Researcher: The target is a bacterial Fis family transcriptional regulator, with the sequence: MRKSDKKIENSLRESLTQVCELALEQVEGFAWITHLVNYHKFPQSLRIVCVFNTNAELSEAKANKQDEYLIGLIEQELAKVAIKIGDLTNKVSFDTEEKCSSQAEGKWDRRLQGHK

The starting nanobody, numbered sequentially along its chain, is: QWQLVESGGGLVQAGGSLRLSCTASGFIFSNFIMGWYRQTAGNEREWVAFIDSDGSTNYADSVKGRFTISRDNAKNTVYLQMNSLKPEDTAVYYCAARHFLEGGPWYGSGLWGQGTPVTVSS

Folding the sequences together gives this model.
């Protein structure tokens, strides 16, 4: 890992930790967040996955526009660490522990490959 | 609310056995890698054993052949069978749940139990 890649990774960790802390307090059913990146193609390769506990909780969150809230929060926290991505809608995806259980046998390393 | 609750600790003589249990609630237990860690006073927690969602196990060298980790997904419970206990096994034992063995960019609440103390007397 190059020193510039490590700086980017540290910035992503700082921003997404803050997103996670706020989302755990404010978004019912939110469980965790992760990112996927190829640093040689950053920022275009960046993908962010927001994971909820159940399908029903994610569906309810979307009905209440909390997916839009999460995308806005991600954009805001990334901007604080000088990462600007103009339209995150195509780079943020949503998933659930329930879907991972039913479609990937509970294996997140396998499931996350589909989010790249 | 997710929780991990350990039980089964206590005082035992060297050469004896204990079985620790850790019961989970509030999350899909079968999606997690379950593990046991232990901590002595003034030291960092050290991993002891883990069991993946597919049943694959790994052990720290210091406990191989003496400890067995197992899980019962129907009961949301992970176990640590500790045999041939030695005084150096004395520690507070913690249950943990993780999605990844290696460090990875995942951000969420840490899933740790409160710990169950084990004392092995000589």
């Amino acid at each position: 890992m190059r020193k510039s890649d490590k700086k980017i990774e540290n910035s992503l960790r700082e921003s997404l930790t803050q997103v996670c802390e706020l989302a755990l307090e404010q978004v019912e059913g939110f469980a965790w967040i992760t990112h996927l990146v190829n640093y040689h193609k950053f920022p275009q390769s960046l993908r962010i996955v927001c994971v909820f506990n159940t399908n029903a909780e994610l569906s309810e969150a979307k009905a209440n526009k909390q997916d839009e809230y999460l995308i806005g929060l991600i954009e805001q926290e990334l901007a604080k660490v000088a990462i600007k991505i103009g339209d995150l809608t195509n780079k943020v995806s949503f998933d659930t522990e329930e879907k991972c259980s039913s479609q990937a046998e509970g294996k997140w390393d396998r499931r996350l490959q589909g989010h790249k | 609310q997710w929780q991990l609750v350990e039980s089964g600790g206590g005082l035992v003589q060297a050469g004896g056995s204990l079985r620790l249990s850790c019961t989970a609630s509030g999350f899909i237990f079968s999606n997690f890698i379950m593990g046991w860690y232990r901590q002595t006073a003034g030291n960092e927690r050290e991993w002891v054993a883990f069991i993946d969602s597919d049943g694959s196990t790994n052990y720290a060298d210091s406990v191989k052949g003496r400890f067995t980790i197992s899980r019962d997904n129907a009961k949301n419970t992970v176990y640590l069978q500790m045999n041939s206990l030695k005084p150096e096994d004395t520690a507070v034992y913690y249950c943990a749940a993780r999605h990844f063995l290696e460090g990875g960019p995942w951000y969420g609440s840490g899933l740790w139990g409160q710990g169950t103390p084990v004392t092995v007397s000589s």

All structures and binding effects discussed here are computed, not measured.

What does the first step, N31->D + G108->S, do to the binder?

Modeller: It makes a far poorer predicted binder. In the starting design, N31 in CDR1 hydrogen-bonds to the side chain and backbone of target E97 and rests against S101 and G106. Binder G108 in CDR3 grazes target C20 and W32. The variant has no reliable pose, but an aspartate would plausibly repel E97. The start remains the parent sequence, on which the next swaps are made.

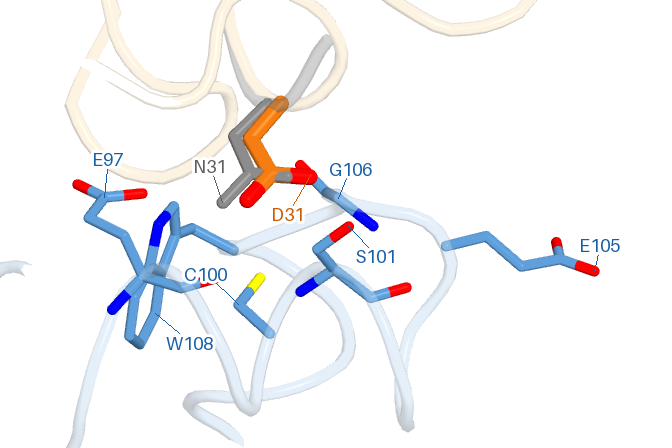
N31->D, laid onto the earlier pose near target E97, S101 and G106, with the old side chain gray, the new one orange and target residues blue. Only one of the repeated predictions is pictured each time, with dashes for its possible hydrogen bonds; the text goes by what most predictions agree on, which may be fewer bonds.

Researcher: What about F32->W + G104->Y?

Modeller: The predicted effect is positive. Binder W32 keeps the phenylalanine's contact with target E97 and also reaches the target's own W32. In CDR3, G104 only brushes target R13, whereas tyrosine lies against L36, D109, L112 and K116. Both larger rings probably bury more surface, though their contributions cannot be separated. This becomes the parent sequence.

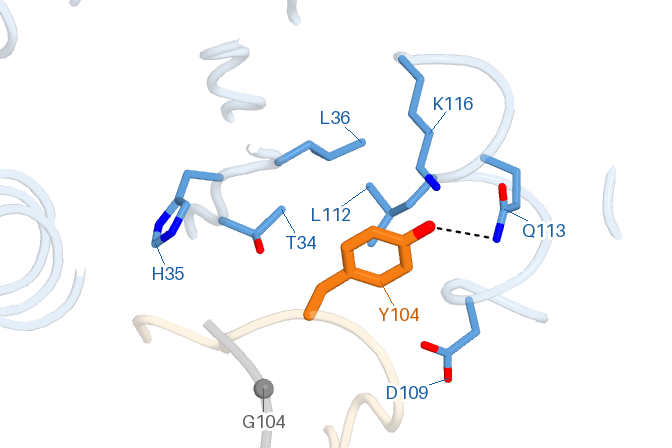
G104->Y among target L36, D109, L112 and K116.

Researcher: How does G103->V + P105->G fare?

Modeller: It is a much poorer predicted binder. In the parent sequence, P105 sits against target H35 and its backbone hydrogen-bonds to T34, while binder G103 skims target D109. The variant cannot be placed with confidence. Valine restricts the backbone and glycine loosens it, so the pair may reshape CDR3.

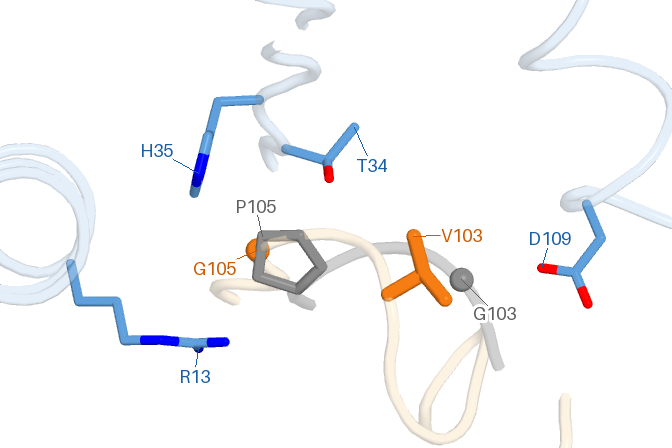
P105->G and G103->V with target R13, T34, H35 and D109.

Researcher: And Y104->G + P105->G?

Modeller: The predicted effect is strongly negative. Binder position 104 gives up target L36, D109, L112 and K116. Binder G105 still bonds to target T34 and adds a backbone hydrogen bond with H35, while binder Y107 trades packing against target H35 for T17. Backbone bonds apparently cannot make up for the lost ring and a floppier loop.

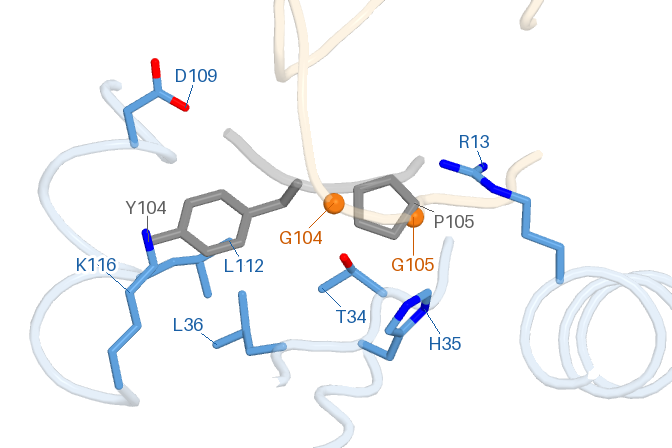
Y104->G and P105->G with target T34, H35, L36 and L112.

Researcher: What happens with H99->R + Y104->G?

Modeller: That gives a far poorer predicted binder. H99 in CDR3 nestles against target W32 and W108 and hydrogen-bonds to E97. Arginine forms a salt bridge with E97 and bonds to the G106 backbone, but leaves target W32. Binder G104 makes no lasting contact, and binder N31 loses target S101. The lost packing seems to outweigh the new charge pair.

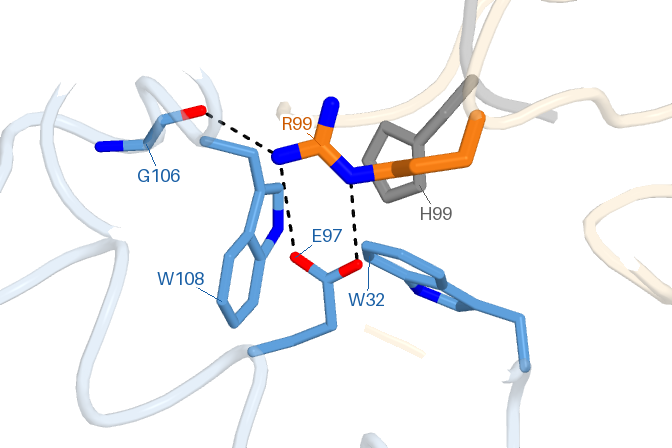
H99->R beside target W32, E97, G106 and W108.

Researcher: What does N31->P + P105->G do?

Modeller: Its predicted effect is strongly negative. No dependable pose emerges, so I can only reason from the parent sequence. Proline lacks the amide that binder N31 offers target E97, and glycine removes the ring lying against target H35. Either could be responsible.

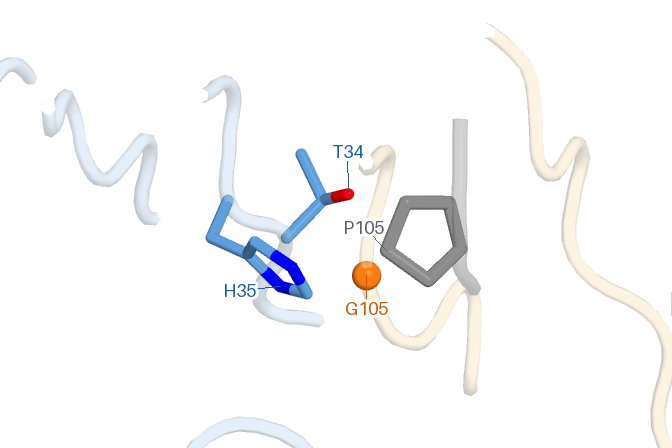
P105->G beside target T34 and H35.

Researcher: How about Y104->L + S109->R?

Modeller: This is a better predicted binder. Binder L104 keeps the hydrophobic contacts with target L36 and L112 but lets go of D109 and K116. Binder S109 hardly reaches target L24, whereas arginine lies along it and forms a salt bridge with E25. Binder L101 also picks up target T34 and L112. Arginine's long stem and positive tip may suit this helix, but the step does not isolate it. Both swaps enter the parent sequence.

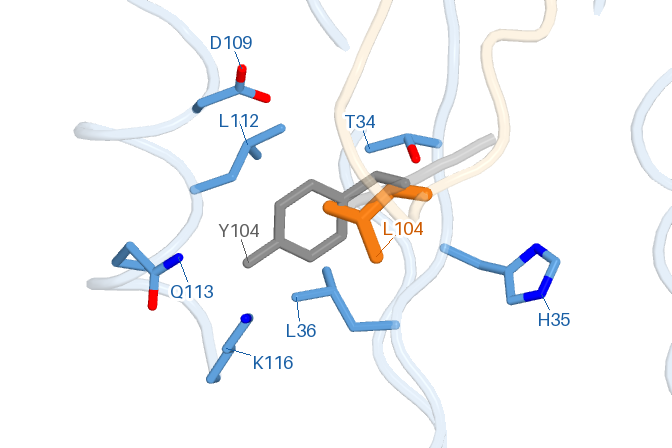
Y104->L among target L36, D109, L112 and K116.

Researcher: What comes of P105->Y + Y107->L?

Modeller: A far poorer predicted binder. Binder Y107 spans a target helix, at R13, L16, T17 and C20, and the strand from I33 to H35. Leucine retains the backbone pairing with I33 but loses R13, T34 and H35, including the hydrogen bond to H35. Binder Y105 keeps proline's contacts and adds target R13, while binder L101 loses its packing. Leucine is probably too short to replace tyrosine, and it has no hydroxyl.

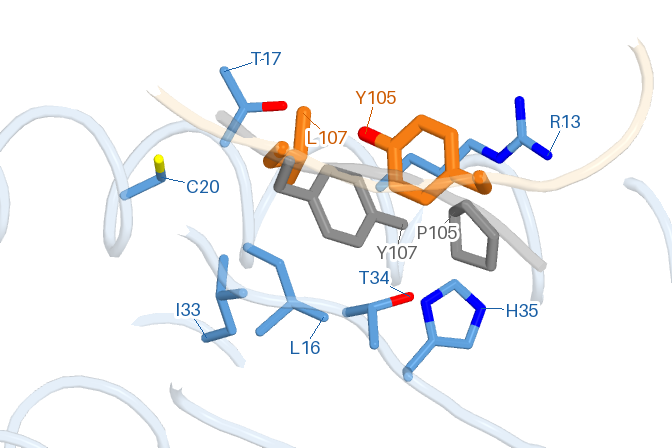
Y107->L and P105->Y with target R13, L16, I33 and H35.

Researcher: And D54->F + L101->Y?

Modeller: The predicted effect is negative. In CDR2, F54 leans on target K107, which the aspartate only grazes. Binder L101 fits against target W32, T34 and L112, but tyrosine finds no stable contact there. Binder F100 gains contact with target W32 and W108, yet binder W32 parts from target W32. The tyrosine may be too bulky for the space leucine occupies.

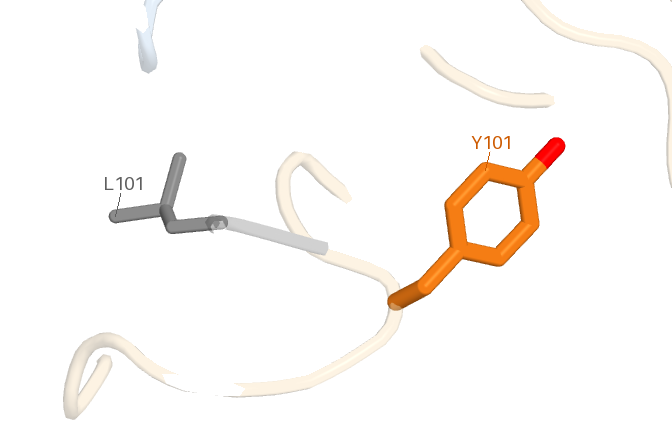
L101->Y, with the old binder laid onto the new pose and no target residue close enough to draw.

Researcher: What is the result of F27->M + N31->P?

Modeller: It is a much poorer predicted binder. Binder F27 has only a glancing contact with target N53, and methionine has none that lasts. P31 forfeits the hydrogen bonds to target E97, and neighbouring binder W32 comes away from target W32 and E97. Proline is the likelier cause, since N31 has more to lose.

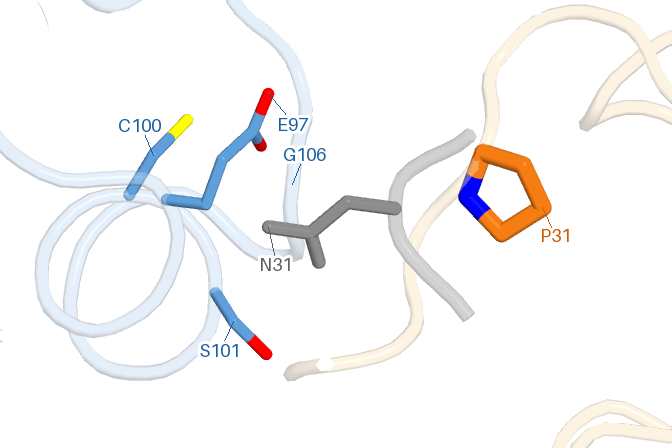
N31->P near target E97, S101 and G106.

Researcher: How does H99->V + W106->L compare?

Modeller: Here the predicted effect is strongly negative. Binder H99 and W106 both rest on target W32, and H99 also engages W108 and E97. The variant's placement is uncertain, but smaller aliphatic side chains would presumably cover those tryptophans less well, and valine's cannot hydrogen-bond to E97.

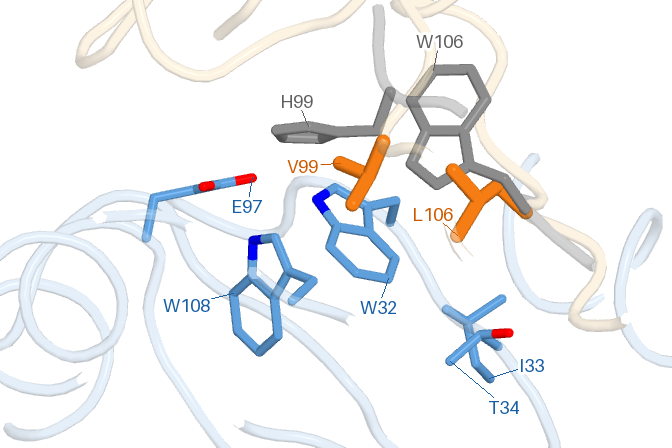
H99->V and W106->L with target W32, E97 and W108.

Researcher: And H99->R + G108->Q?

Modeller: This too is a far poorer predicted binder. There is no trustworthy pose to inspect. Arginine may fit less well than histidine against target W32 and W108, and glutamine adds bulk where binder G108 passes close to target C20, A31 and W32.

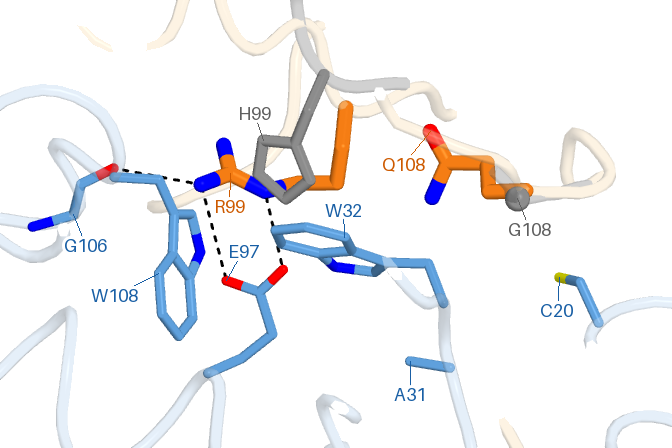
H99->R and G108->Q with target C20, A31, W32, E97 and W108.

Researcher: What about P105->S + Y107->L?

Modeller: The step has a large negative predicted effect. Binder S105 loses the backbone bond to target T34 and the contact with H35. Binder L107 still touches target L16, T17 and I33, but no longer hydrogen-bonds to I33 or H35. CDR3 appears to loosen from the target strand.

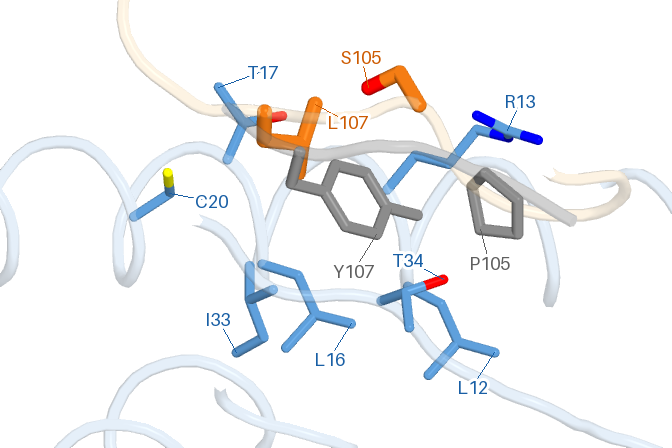
Y107->L and P105->S with target R13, L16, T17, I33 and T34.

Researcher: What do S53->E + D54->W do in CDR2?

Modeller: They make a far poorer predicted binder. Both new side chains settle against target K107, which the old ones scarcely meet. Elsewhere, binder W32 loses target W32, and binder L101 loses target T34 and L112. Extra bulk at this edge may shift the nanobody off more useful contacts.

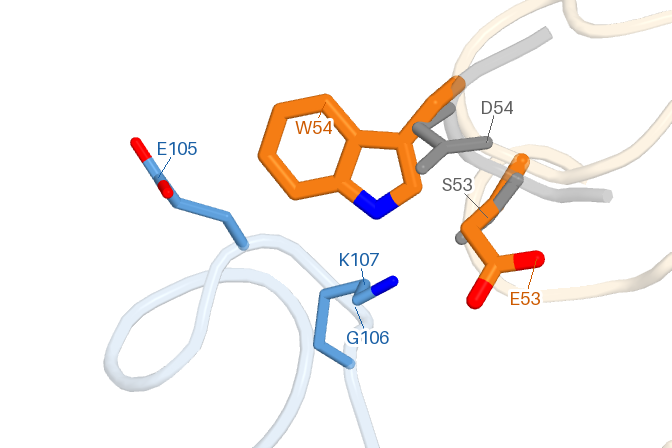
S53->E and D54->W near target E105, G106 and K107.

Researcher: How does L101->V + G108->R turn out?

Modeller: The predicted effect is strongly negative. Binder V101 keeps target L112 and gains W108, but drops W32 and T34. Binder R108 reaches target L24 and bonds to the A31 backbone. Salt bridges form elsewhere, while binder E102 loses its backbone bond to target D109 and binder L104 loses target L112. These mixed changes do not readily explain so large a drop.

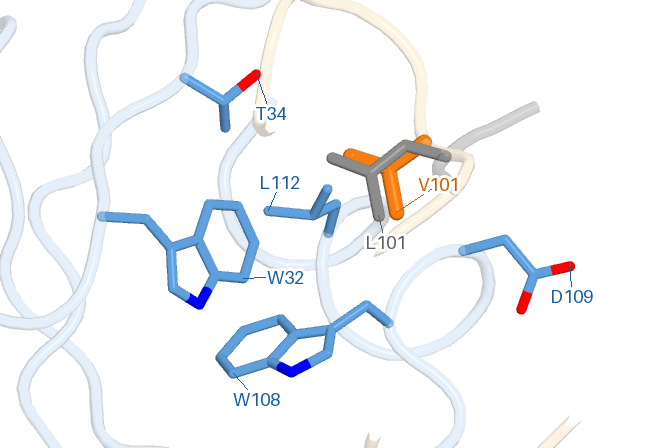
L101->V among target W32, T34, W108 and L112.

Researcher: And S53->R + W106->Q?

Modeller: That is a much poorer predicted binder. Its pose is unresolved, so the reasons are tentative. Glutamine removes the ring that binder W106 lays on target W32, and arginine puts a positive charge near target K107.

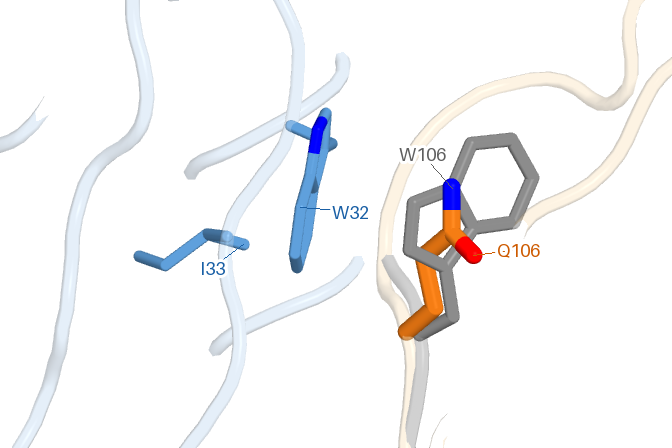
W106->Q beside target W32 and I33.

Researcher: What happens with L104->Y + G110->T?

Modeller: The predicted effect is positive. Binder Y104 holds target L36 and L112 and regains D109 and K116. The binder's G103 backbone now bonds to target D109, and binder E102 no longer holds its like charge close to that aspartate, though binder L101 loses target T34 and L112. Binder position 110 has no persistent contact either way, so tyrosine's reach is the likelier explanation, but threonine could act indirectly. This becomes the parent sequence.

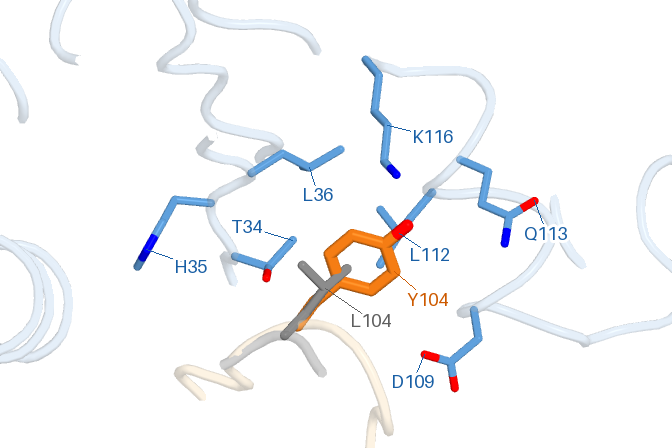
L104->Y among target L36, D109, L112 and K116.

Researcher: What about W32->V + Y104->T?

Modeller: It is a poorer predicted binder. Binder V32 loses the tryptophan's contacts with target W32 and E97, including a hydrogen bond to E97. Binder T104 retains only target L36, and the bond from binder G103 to target D109 disappears. Both side chains are probably too short for these surfaces.

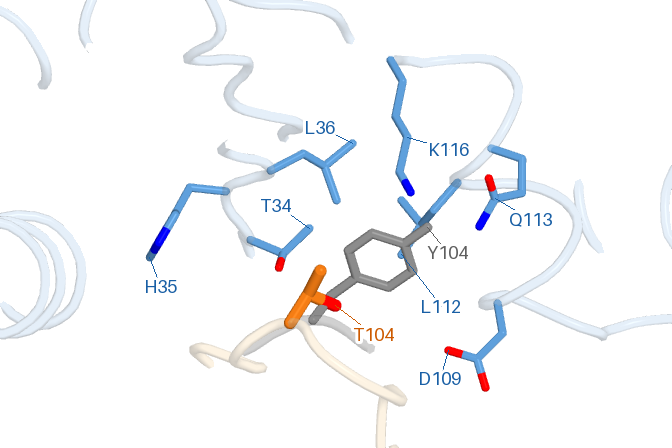
Y104->T with target L36, D109, L112 and K116.

Researcher: Which design is best overall?

Modeller: The one carrying F32->W + G104->Y + S109->R + G110->T. It is a far better predicted binder than the start, with a confidently modelled interface. Its sequence is: QWQLVESGGGLVQAGGSLRLSCTASGFIFSNWIMGWYRQTAGNEREWVAFIDSDGSTNYADSVKGRFTISRDNAKNTVYLQMNSLKPEDTAVYYCAARHFLEGYPWYGRTLWGQGTPVTVSS

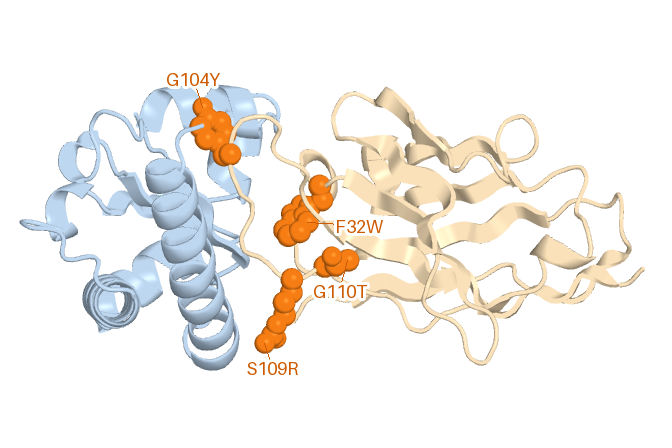
The whole final complex, with the target pale blue, the binder pale orange and side chains that differ from the start as orange spheres.

Researcher: What does this target want from a binder?

Modeller: The swaps all come in pairs, so preferences at single positions are inferences. The predictions favor a CDR3 whose backbone hydrogen-bonds to the target strand at I33 and T34, with a rigid proline at binder position 105 and a tyrosine at 107 reaching the adjacent helix. They favor surrounding target W32 with the binder's W32, H99 and W106 rings and a leucine at 101. Target E97 is best served by hydrogen-bond donors, namely binder N31, W32 and H99.

At binder position 104 they favor a large side chain covering target L36 and L112, with tyrosine apparently ahead of leucine. At binder position 109, arginine suits target L24 and the acidic E21 and E25.

The predictions disfavor aspartate or proline at binder position 31, replacing H99 or P105, and trading the aromatics at 32, 106 and 107 for smaller non-aromatic residues. They also disfavor enlarging binder G103 or G108, or adding bulk at 53 and 54, even where that creates new contacts.